A binder for this site on a bacterial RelE/ParE family toxin, part of a type II toxin-antitoxin system, faced a mixed chemical problem. It had to cover a nonpolar strip spread over two helices while accommodating the charged and polar side chains along the edges. All structures and binding effects described here came from computation, not measurement, and may be mistaken.

The target sequence was: MPRLVYLAAAQRDPLAILDYIIRESGSLAVGGAFVDRLQAHCEKLASLPGTMGRARPELLPDIRSSAYGSYVIFFRYRDEALEIVNVLEGHRDIESMFGQPPPD

The starting design, a 77-residue minibinder, was: EEEEEEEEIIIENIKFFLEVFKSILEFAKKKKISKEELYALLYKLFQRLASISDLTEKQYKDLENEVEKIFEKYIKQ

Folding the sequences together gives this model.
């Protein structure tokens, strides 16, 4: 199976989602269960044969997306790994979030 | 070179984790959530961080110590 790798922003995204869901639902268990299922979905993407998700070349040349609930998982295939780039709610401000240029 | 930049990103992710953890503790305090439920959540957060982060053993141990200190302050109230 290809490796599942979380890039820096994707490491933070589940924590922000957890905090949000706990506050909205009033339940630590509901937030925890959702994030568990989100991680399981990412693992499933990495374990399935072929190329998963939908290509999003308008965002970045090698970026792909897969929906999970009201969230969208953005990922790419690299060096026999599936790299999770971001997990975002909806599609608002997507280009501004992906278009983060390096300083040079 | 690249190692130093990756360490900065990891340090920033650790700081973000600690801020989320404090936010959850404030929520739990207001809702009078049991110590057992908080401890279970803490355990899940550590397992999740360890499974998706590039933390060294030292960074993980330091984070664990910080989280335990914050949690102990919470339960002392």
């Amino acid at each position: 199976m290809p490796r599942l790798v979380y890039l820096a922003a994707a490491q933070r995204d589940p924590l922000a989602i957890l905090d949000y869901i706990i506050r909205e639902s009033g339940s630590l268990a509901v937030g925890g269960a959702f994030v568990d299922r989100l991680q399981a979905h990412c693992e499933k993407l990495a374990s399935l044969p072929g190329t998963m998700g939908r290509a999003r070349p308008e965002l970045l040349p090698d970026i792909r997306s897969s929906a999970y609930g009201s969230y969208v998982i953005f990922f790419r295939y690299r060096d026999e790994a599936l790299e999770i780039v971001n997990v975002l709610e909806g599609h608002r401000d997507i280009e501004s979030m992906f278009g983060q240029p390096p300083p040079d | 070179e690249e190692e130093e930049e990756e360490e900065e990103i990891i340090i920033e992710n650790i700081k973000f984790f600690l801020e989320v953890f404090k936010s959850i503790l404030e929520f739990a305090k207001k809702k009078k959530i049991s110590k057992e439920e908080l401890y279970a959540l803490l355990y899940k957060l550590f397992q999740r961080l360890a499974s998706i982060s590039d933390l060294t053993e030292k960074q993980y141990k330091d984070l664990e110590n910080e989280v335990e200190k914050i949690f102990e302050k919470y339960i002392k109230q």

The binder's first helix laid Phe16, Phe17, Val20, Ile24 and Phe27 along the target's Leu15, Leu18, Ile22 and Leu28. Its second helix added packing and formed salt bridges from Lys44 and Arg48 to the target's Asp36. Each candidate was made by changing the best design so far and was compared with it.

The first candidate carried L41F, and computed binding went up sharply. In the binder's second helix, Leu41 had touched only the target's Leu28, whereas Phe41 also reached Leu18 and Ile22. The larger ring probably filled space over this nonpolar patch that leucine had left open. Elsewhere, the binder's Ile52 met the target's Pro14, and its Ser53 lost a hydrogen bond to the target's Gln11. L41F was carried forward.

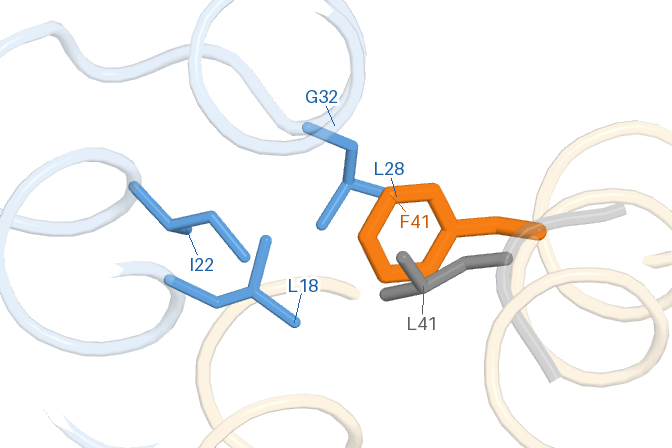
L41F is shown with the old side chain in gray, the new one in orange, and the target's Leu18, Ile22, Leu28 and Gly32 in blue. The close-ups each come from a single predicted structure, whose polar contacts are dashed; some don't hold up in repeat predictions, and the text doesn't count them.

With F17V and S23Y, both in the first helix, predicted binding was greatly reduced. Val17 still touched the target's Leu15, though with a smaller side chain. Tyr23 lay against the target's Asp19 and Arg23 but lacked serine's hydrogen bond to Asp19, and the binder's Ile24 and Phe41 both lost the target's Ile22. A bulky tyrosine may have disturbed the fit, but the two changes were not separated. Neither was kept.

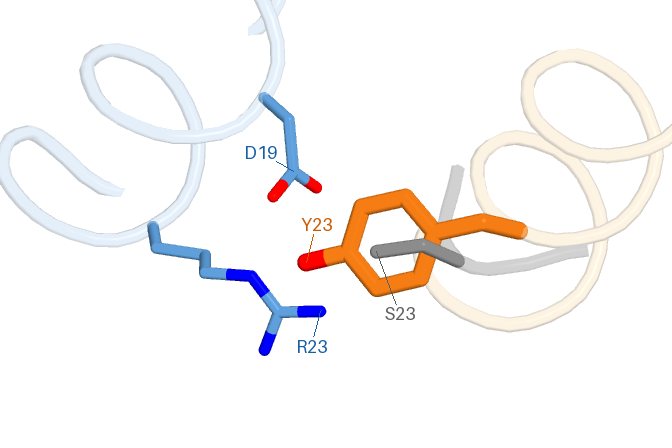
S23Y is shown beside the target's Asp19 and Arg23.

Next came F16I with F27V, and computed binding went down. Ile16 held on to the target's Arg12 and Leu15 but no longer reached Ala16. Farther along the first helix, Val27 met the same target residues as phenylalanine had: Ile22, Gly26 and Leu28. Replacing two rings with smaller branched groups plausibly thinned the packing, and both phenylalanines stayed.

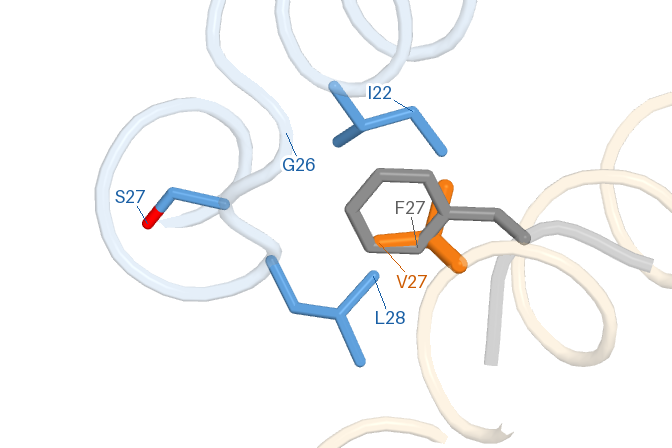
F27V appears with the target's Ile22, Gly26, Ser27 and Leu28.

Combining F41Y and D54E reduced predicted binding. Tyr41 formed a hydrogen bond to the backbone of the target's Leu28 and lay against Leu28 and Gly32, giving up Leu18 and Ile22. The hydroxyl's need for a partner may have drawn the ring off the nonpolar patch. In a binder loop, Glu54 lost the hydrogen bond that Asp54 had made to the target's Gln11, so either change could have contributed. Both were dropped.

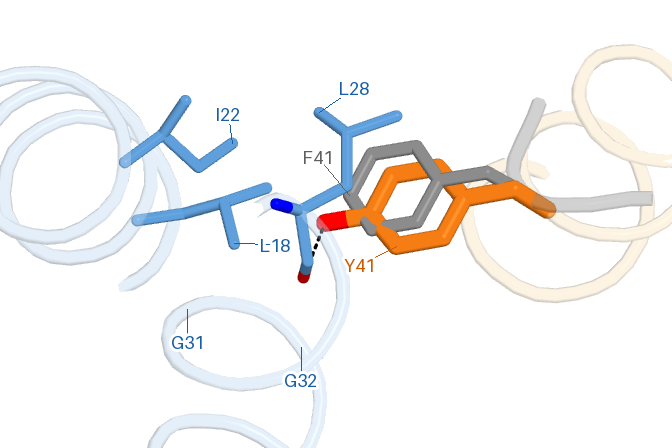
F41Y is drawn among the target's Leu18, Ile22, Leu28, Gly31 and Gly32.

When N13R and F17A were made in the first helix, computed binding went down steeply. Asn13 had formed hydrogen bonds to the target's Arg12 and the backbone of Ala8, but Arg13 found no lasting partner, perhaps repelled by Arg12. Ala17 only grazed the target's Leu15, where phenylalanine had rested. Polar and nonpolar contacts were thus lost together, and the candidate was set aside.

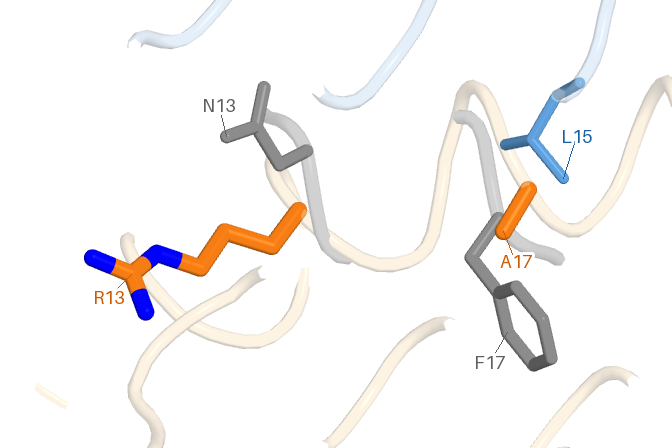
N13R and F17A are shown with the target's Leu15, with the old binder laid onto the new pose.

N13E on its own reduced predicted binding. Glu13 leaned against the target's Gln11 and made neither of asparagine's hydrogen bonds. A negative charge might have seemed a natural match for the target's Arg12, but no salt bridge appeared. Taking water away from a charged group is costly without a partner, which may explain the result. Asn13 stayed.

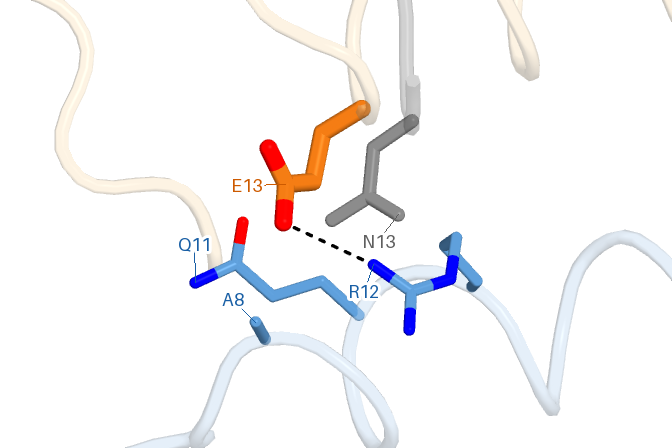
N13E appears beside the target's Ala8, Gln11 and Arg12.

For N13Q with F41L, predicted binding was much reduced. Gln13 looked well accommodated, keeping asparagine's hydrogen bonds and adding one to the target's Gln11. Leu41, however, again touched only the target's Leu28, without reaching Leu18 or Ile22. Because this reversed a change that had brought a large gain alone, the missing ring was the likelier cause. Neither change was kept.

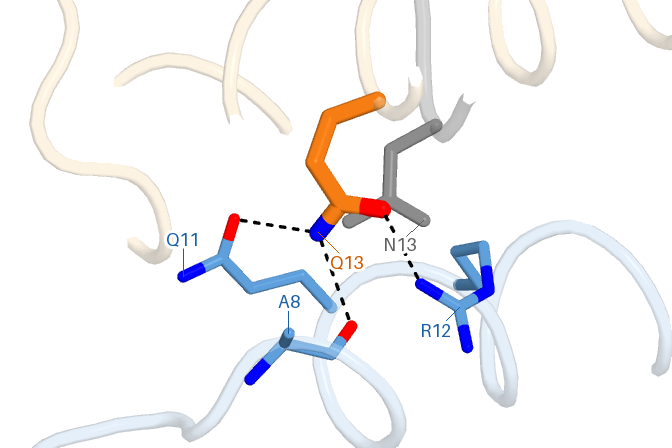
N13Q is shown with the target's Ala8, Gln11 and Arg12.

The pair S51A and I52M, near the end of the second helix, sent computed binding down. Ser51 had only brushed the target's Gln39, and Ala51 had no consistent contact. Met52 retained the target's Tyr6 but lost Pro14. Flexible methionine may have fitted less snugly than branched isoleucine, although its share of the decline could not be isolated. The pair was discarded.

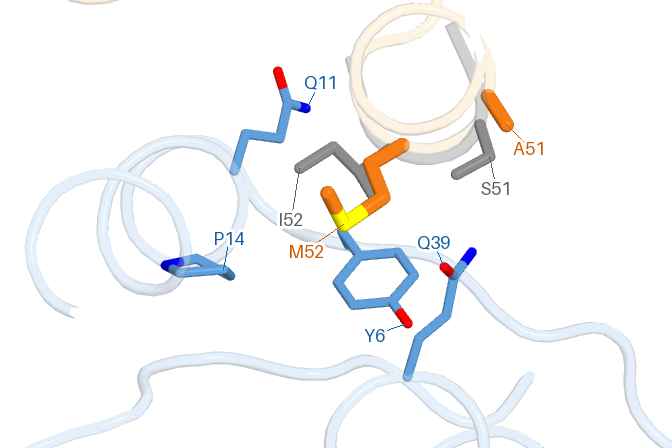
I52M and S51A are drawn with the target's Tyr6, Gln11, Pro14 and Gln39.

With L49F, predicted binding was improved. Leu49, in the second helix, had scarcely reached the target's Leu15, whereas Phe49 settled against it, joining the binder's Phe16, Phe17 and Val20. The longer reach of the ring probably helped bury that leucine from another side. The binder's Ile52 lost the target's Pro14 here too, suggesting that this contact was dispensable. L49F joined L41F in the best design so far.

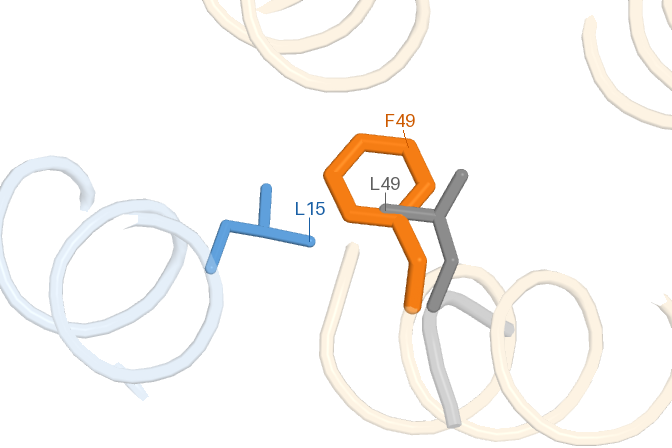
L49F is shown next to the target's Leu15.

Together, F17L and F27V left predicted binding essentially unchanged. Leu17 still rested on the target's Leu15, and Val27 on its Ile22, Gly26 and Leu28. Nearby contacts were rearranged: the binder's Ile24 and Phe41 lost the target's Ile22, while Ile24 gained the target's Leu28 and Val20 gained its Asp19. Smaller nonpolar side chains seemed tolerable in this combination, but they offered no advantage and were not adopted.

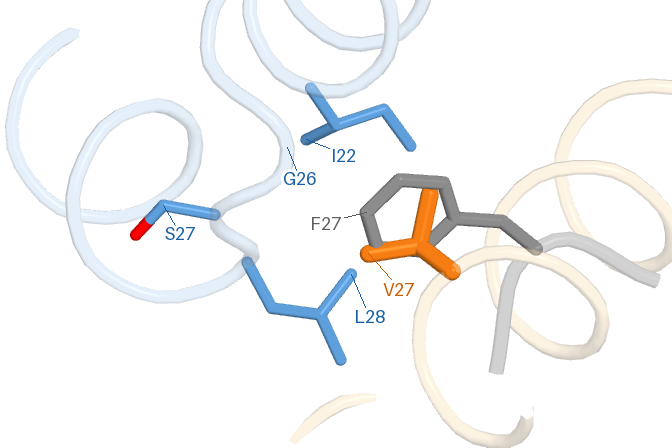
F27V is drawn against the target's Ile22, Gly26, Ser27 and Leu28.

After the single change V20R, computed binding went down a long way. Val20 had sat against the target's Leu15, in the middle of the first helix's nonpolar face. The candidate could not be placed reliably on the target, so its contacts were unknown. A long, charged side chain probably could not be housed in that tightly packed spot. Valine was retained.

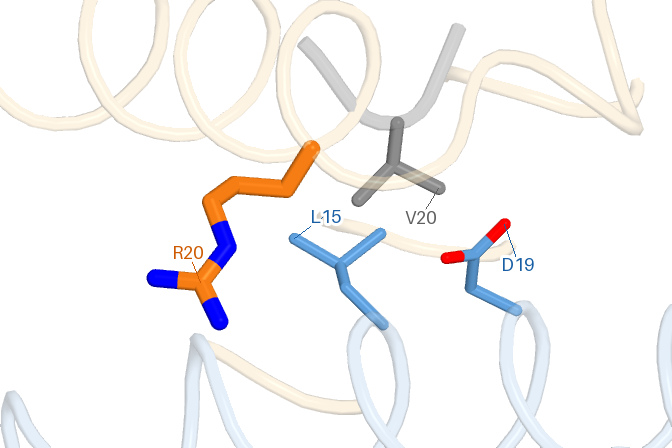
V20R is shown with the target's Leu15 and Asp19, with the candidate laid onto the earlier design's pose.

A candidate bearing N13V and L45E improved predicted binding. Val13 exchanged asparagine's hydrogen bonds for packing against the target's Ala8, Gln11 and Arg12, a reminder that polar side chains also offer carbon surface. In the second helix, Leu45 had been only marginally in contact with the target's Leu15 and Leu18, while Glu45 lay against Leu18. The contacts did not explain why a charge was acceptable there. The binder's Ile24 also gained the target's Leu18, and its Ser53 a hydrogen bond to the target's Gln11. Neither change could be credited alone, and both were carried forward.

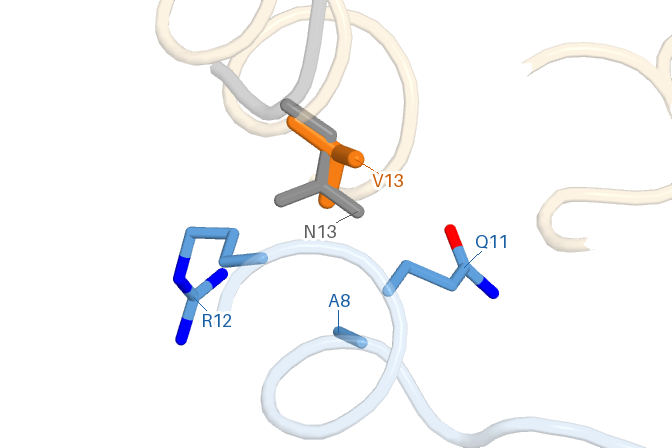
N13V appears with the target's Ala8, Gln11 and Arg12.

R48K, in the second helix, greatly reduced predicted binding. Arg48 had lain across the target's Val35, Asp36 and Gln39, with a salt bridge to Asp36 and a hydrogen bond to Gln39. Lys48 kept only the salt bridge. The binder shifted, its Lys44 lost the target's Asp36, and its Ile52 and Ser53 stopped packing against the target's Gln11. Charge alone apparently could not replace arginine's broad, flat guanidinium group, so Arg48 stayed.

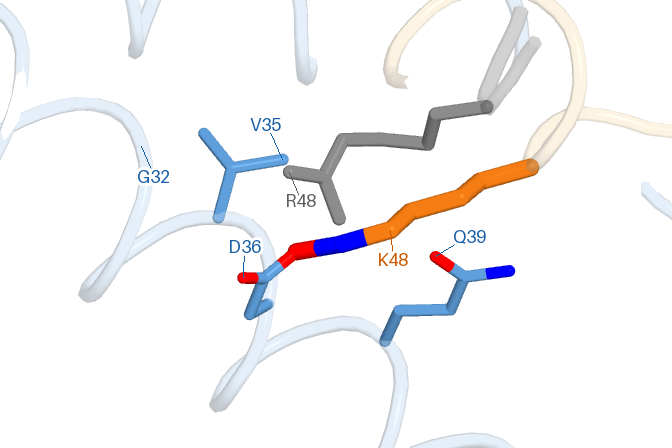
R48K is shown with the target's Gly32, Val35, Asp36 and Gln39.

With F16W, computed binding held about level. Trp16 kept the packing against the target's Arg12 and Leu15 and added a hydrogen bond to the backbone of Arg12, but lost Ala16. The binder's Val13 also slipped off the target's Gln11. Gains and losses may have cancelled, and Phe16 remained.

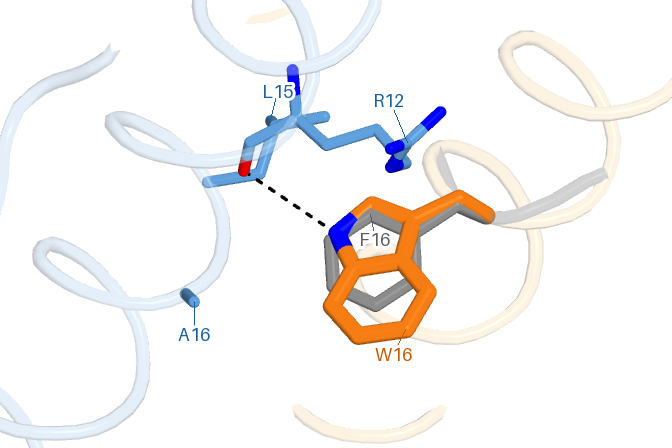
F16W is drawn beside the target's Arg12, Leu15 and Ala16.

The change F27H brought computed binding down. His27 still met the target's Ile22 and Gly26 but no longer Leu28. Valine at this position had kept that contact despite being smaller, so histidine's polarity seemed a likelier problem than its size. The change was dropped.

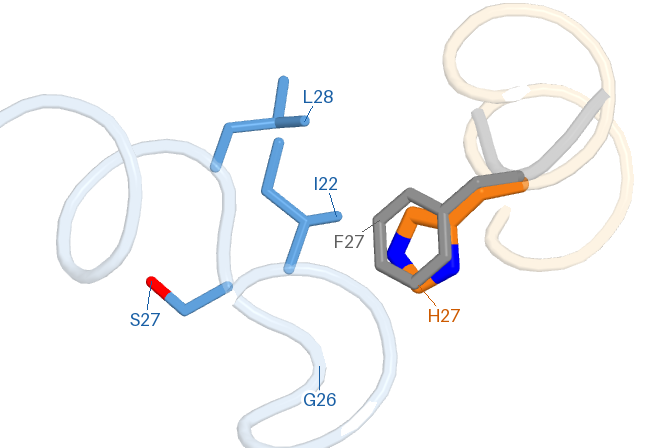
F27H appears with the target's Ile22, Gly26, Ser27 and Leu28.

When F41M was tried, predicted binding was reduced. Met41 touched the target's Leu18 and Leu28 but missed Ile22 and Gly32, which phenylalanine had also covered. A slender, flexible chain apparently could not span the patch as a flat ring did, even though both were nonpolar. Phe41 was kept.

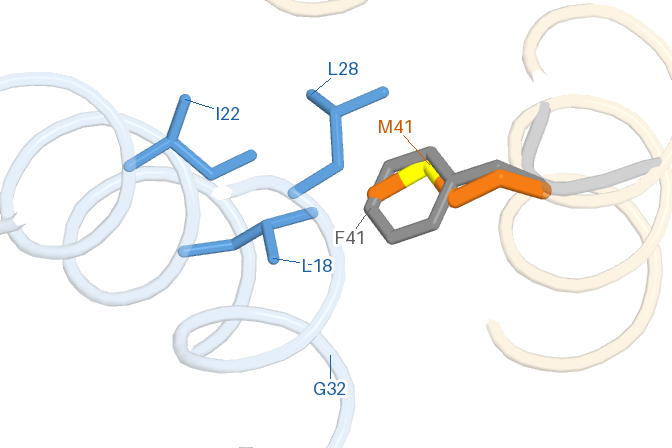
F41M is shown among the target's Leu18, Ile22, Leu28 and Gly32.

Pairing F16W with R48D sent computed binding sharply down. No dependable arrangement of the complex emerged, so new contacts could not be read. F16W alone had made little difference to the same design, which pointed to R48D. Aspartate would have removed arginine's interactions and placed a negative charge near the target's Asp36. Neither change was adopted.

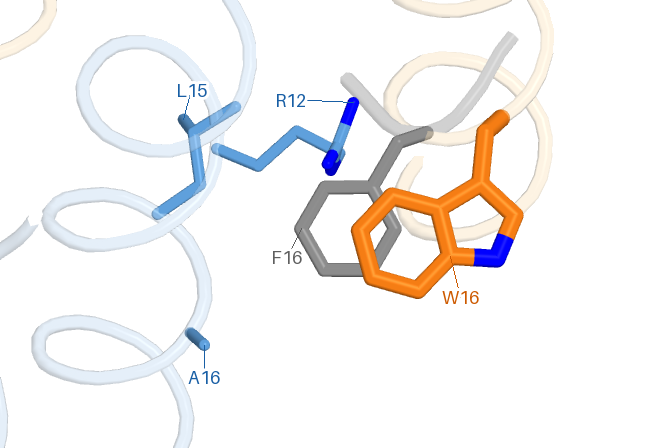
F16W is shown with the target's Arg12, Leu15 and Ala16, with the candidate laid onto the earlier design's pose.

The best design overall carried N13V, L41F, L45E and L49F. Its predicted binding was greatly improved over the start, and its interface was modelled with confidence.

Its sequence was: EEEEEEEEIIIEVIKFFLEVFKSILEFAKKKKISKEELYAFLYKEFQRFASISDLTEKQYKDLENEVEKIFEKYIKQ

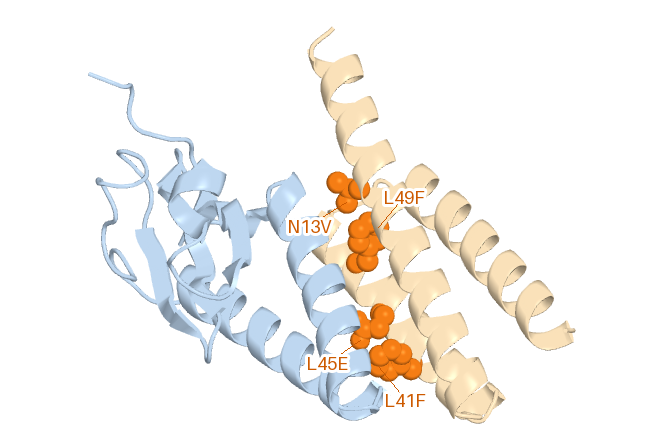
The whole final complex is shown with the target in pale blue, the binder in pale orange and the side chains that differ from the start as orange spheres.

The predictions favored a binder that covered the target's nonpolar strip broadly. The clearest gains came from phenylalanine at binder position 41, spanning the target's Leu18, Ile22, Leu28 and Gly32, and at position 49, where it joined Phe16, Phe17 and the compact Val20 around the target's Leu15. Binder positions 16, 17 and 27 suited hydrophobic side chains with some latitude, accepting tryptophan at 16, or leucine at 17 together with valine at 27. At the polar edges, the predictions favored arginine at 48 against the target's Asp36 and Gln39, in a design where Lys44 also paired with Asp36 and Ser23 formed hydrogen bonds to the target's Asp19 and Arg23. The binder's Val13 and Glu45 were supported only as a pair. The choices to avoid were arginine at 20, histidine at 27, glutamate at 13, leucine or methionine at 41, and any of the tested replacements for Arg48, even lysine with the same charge.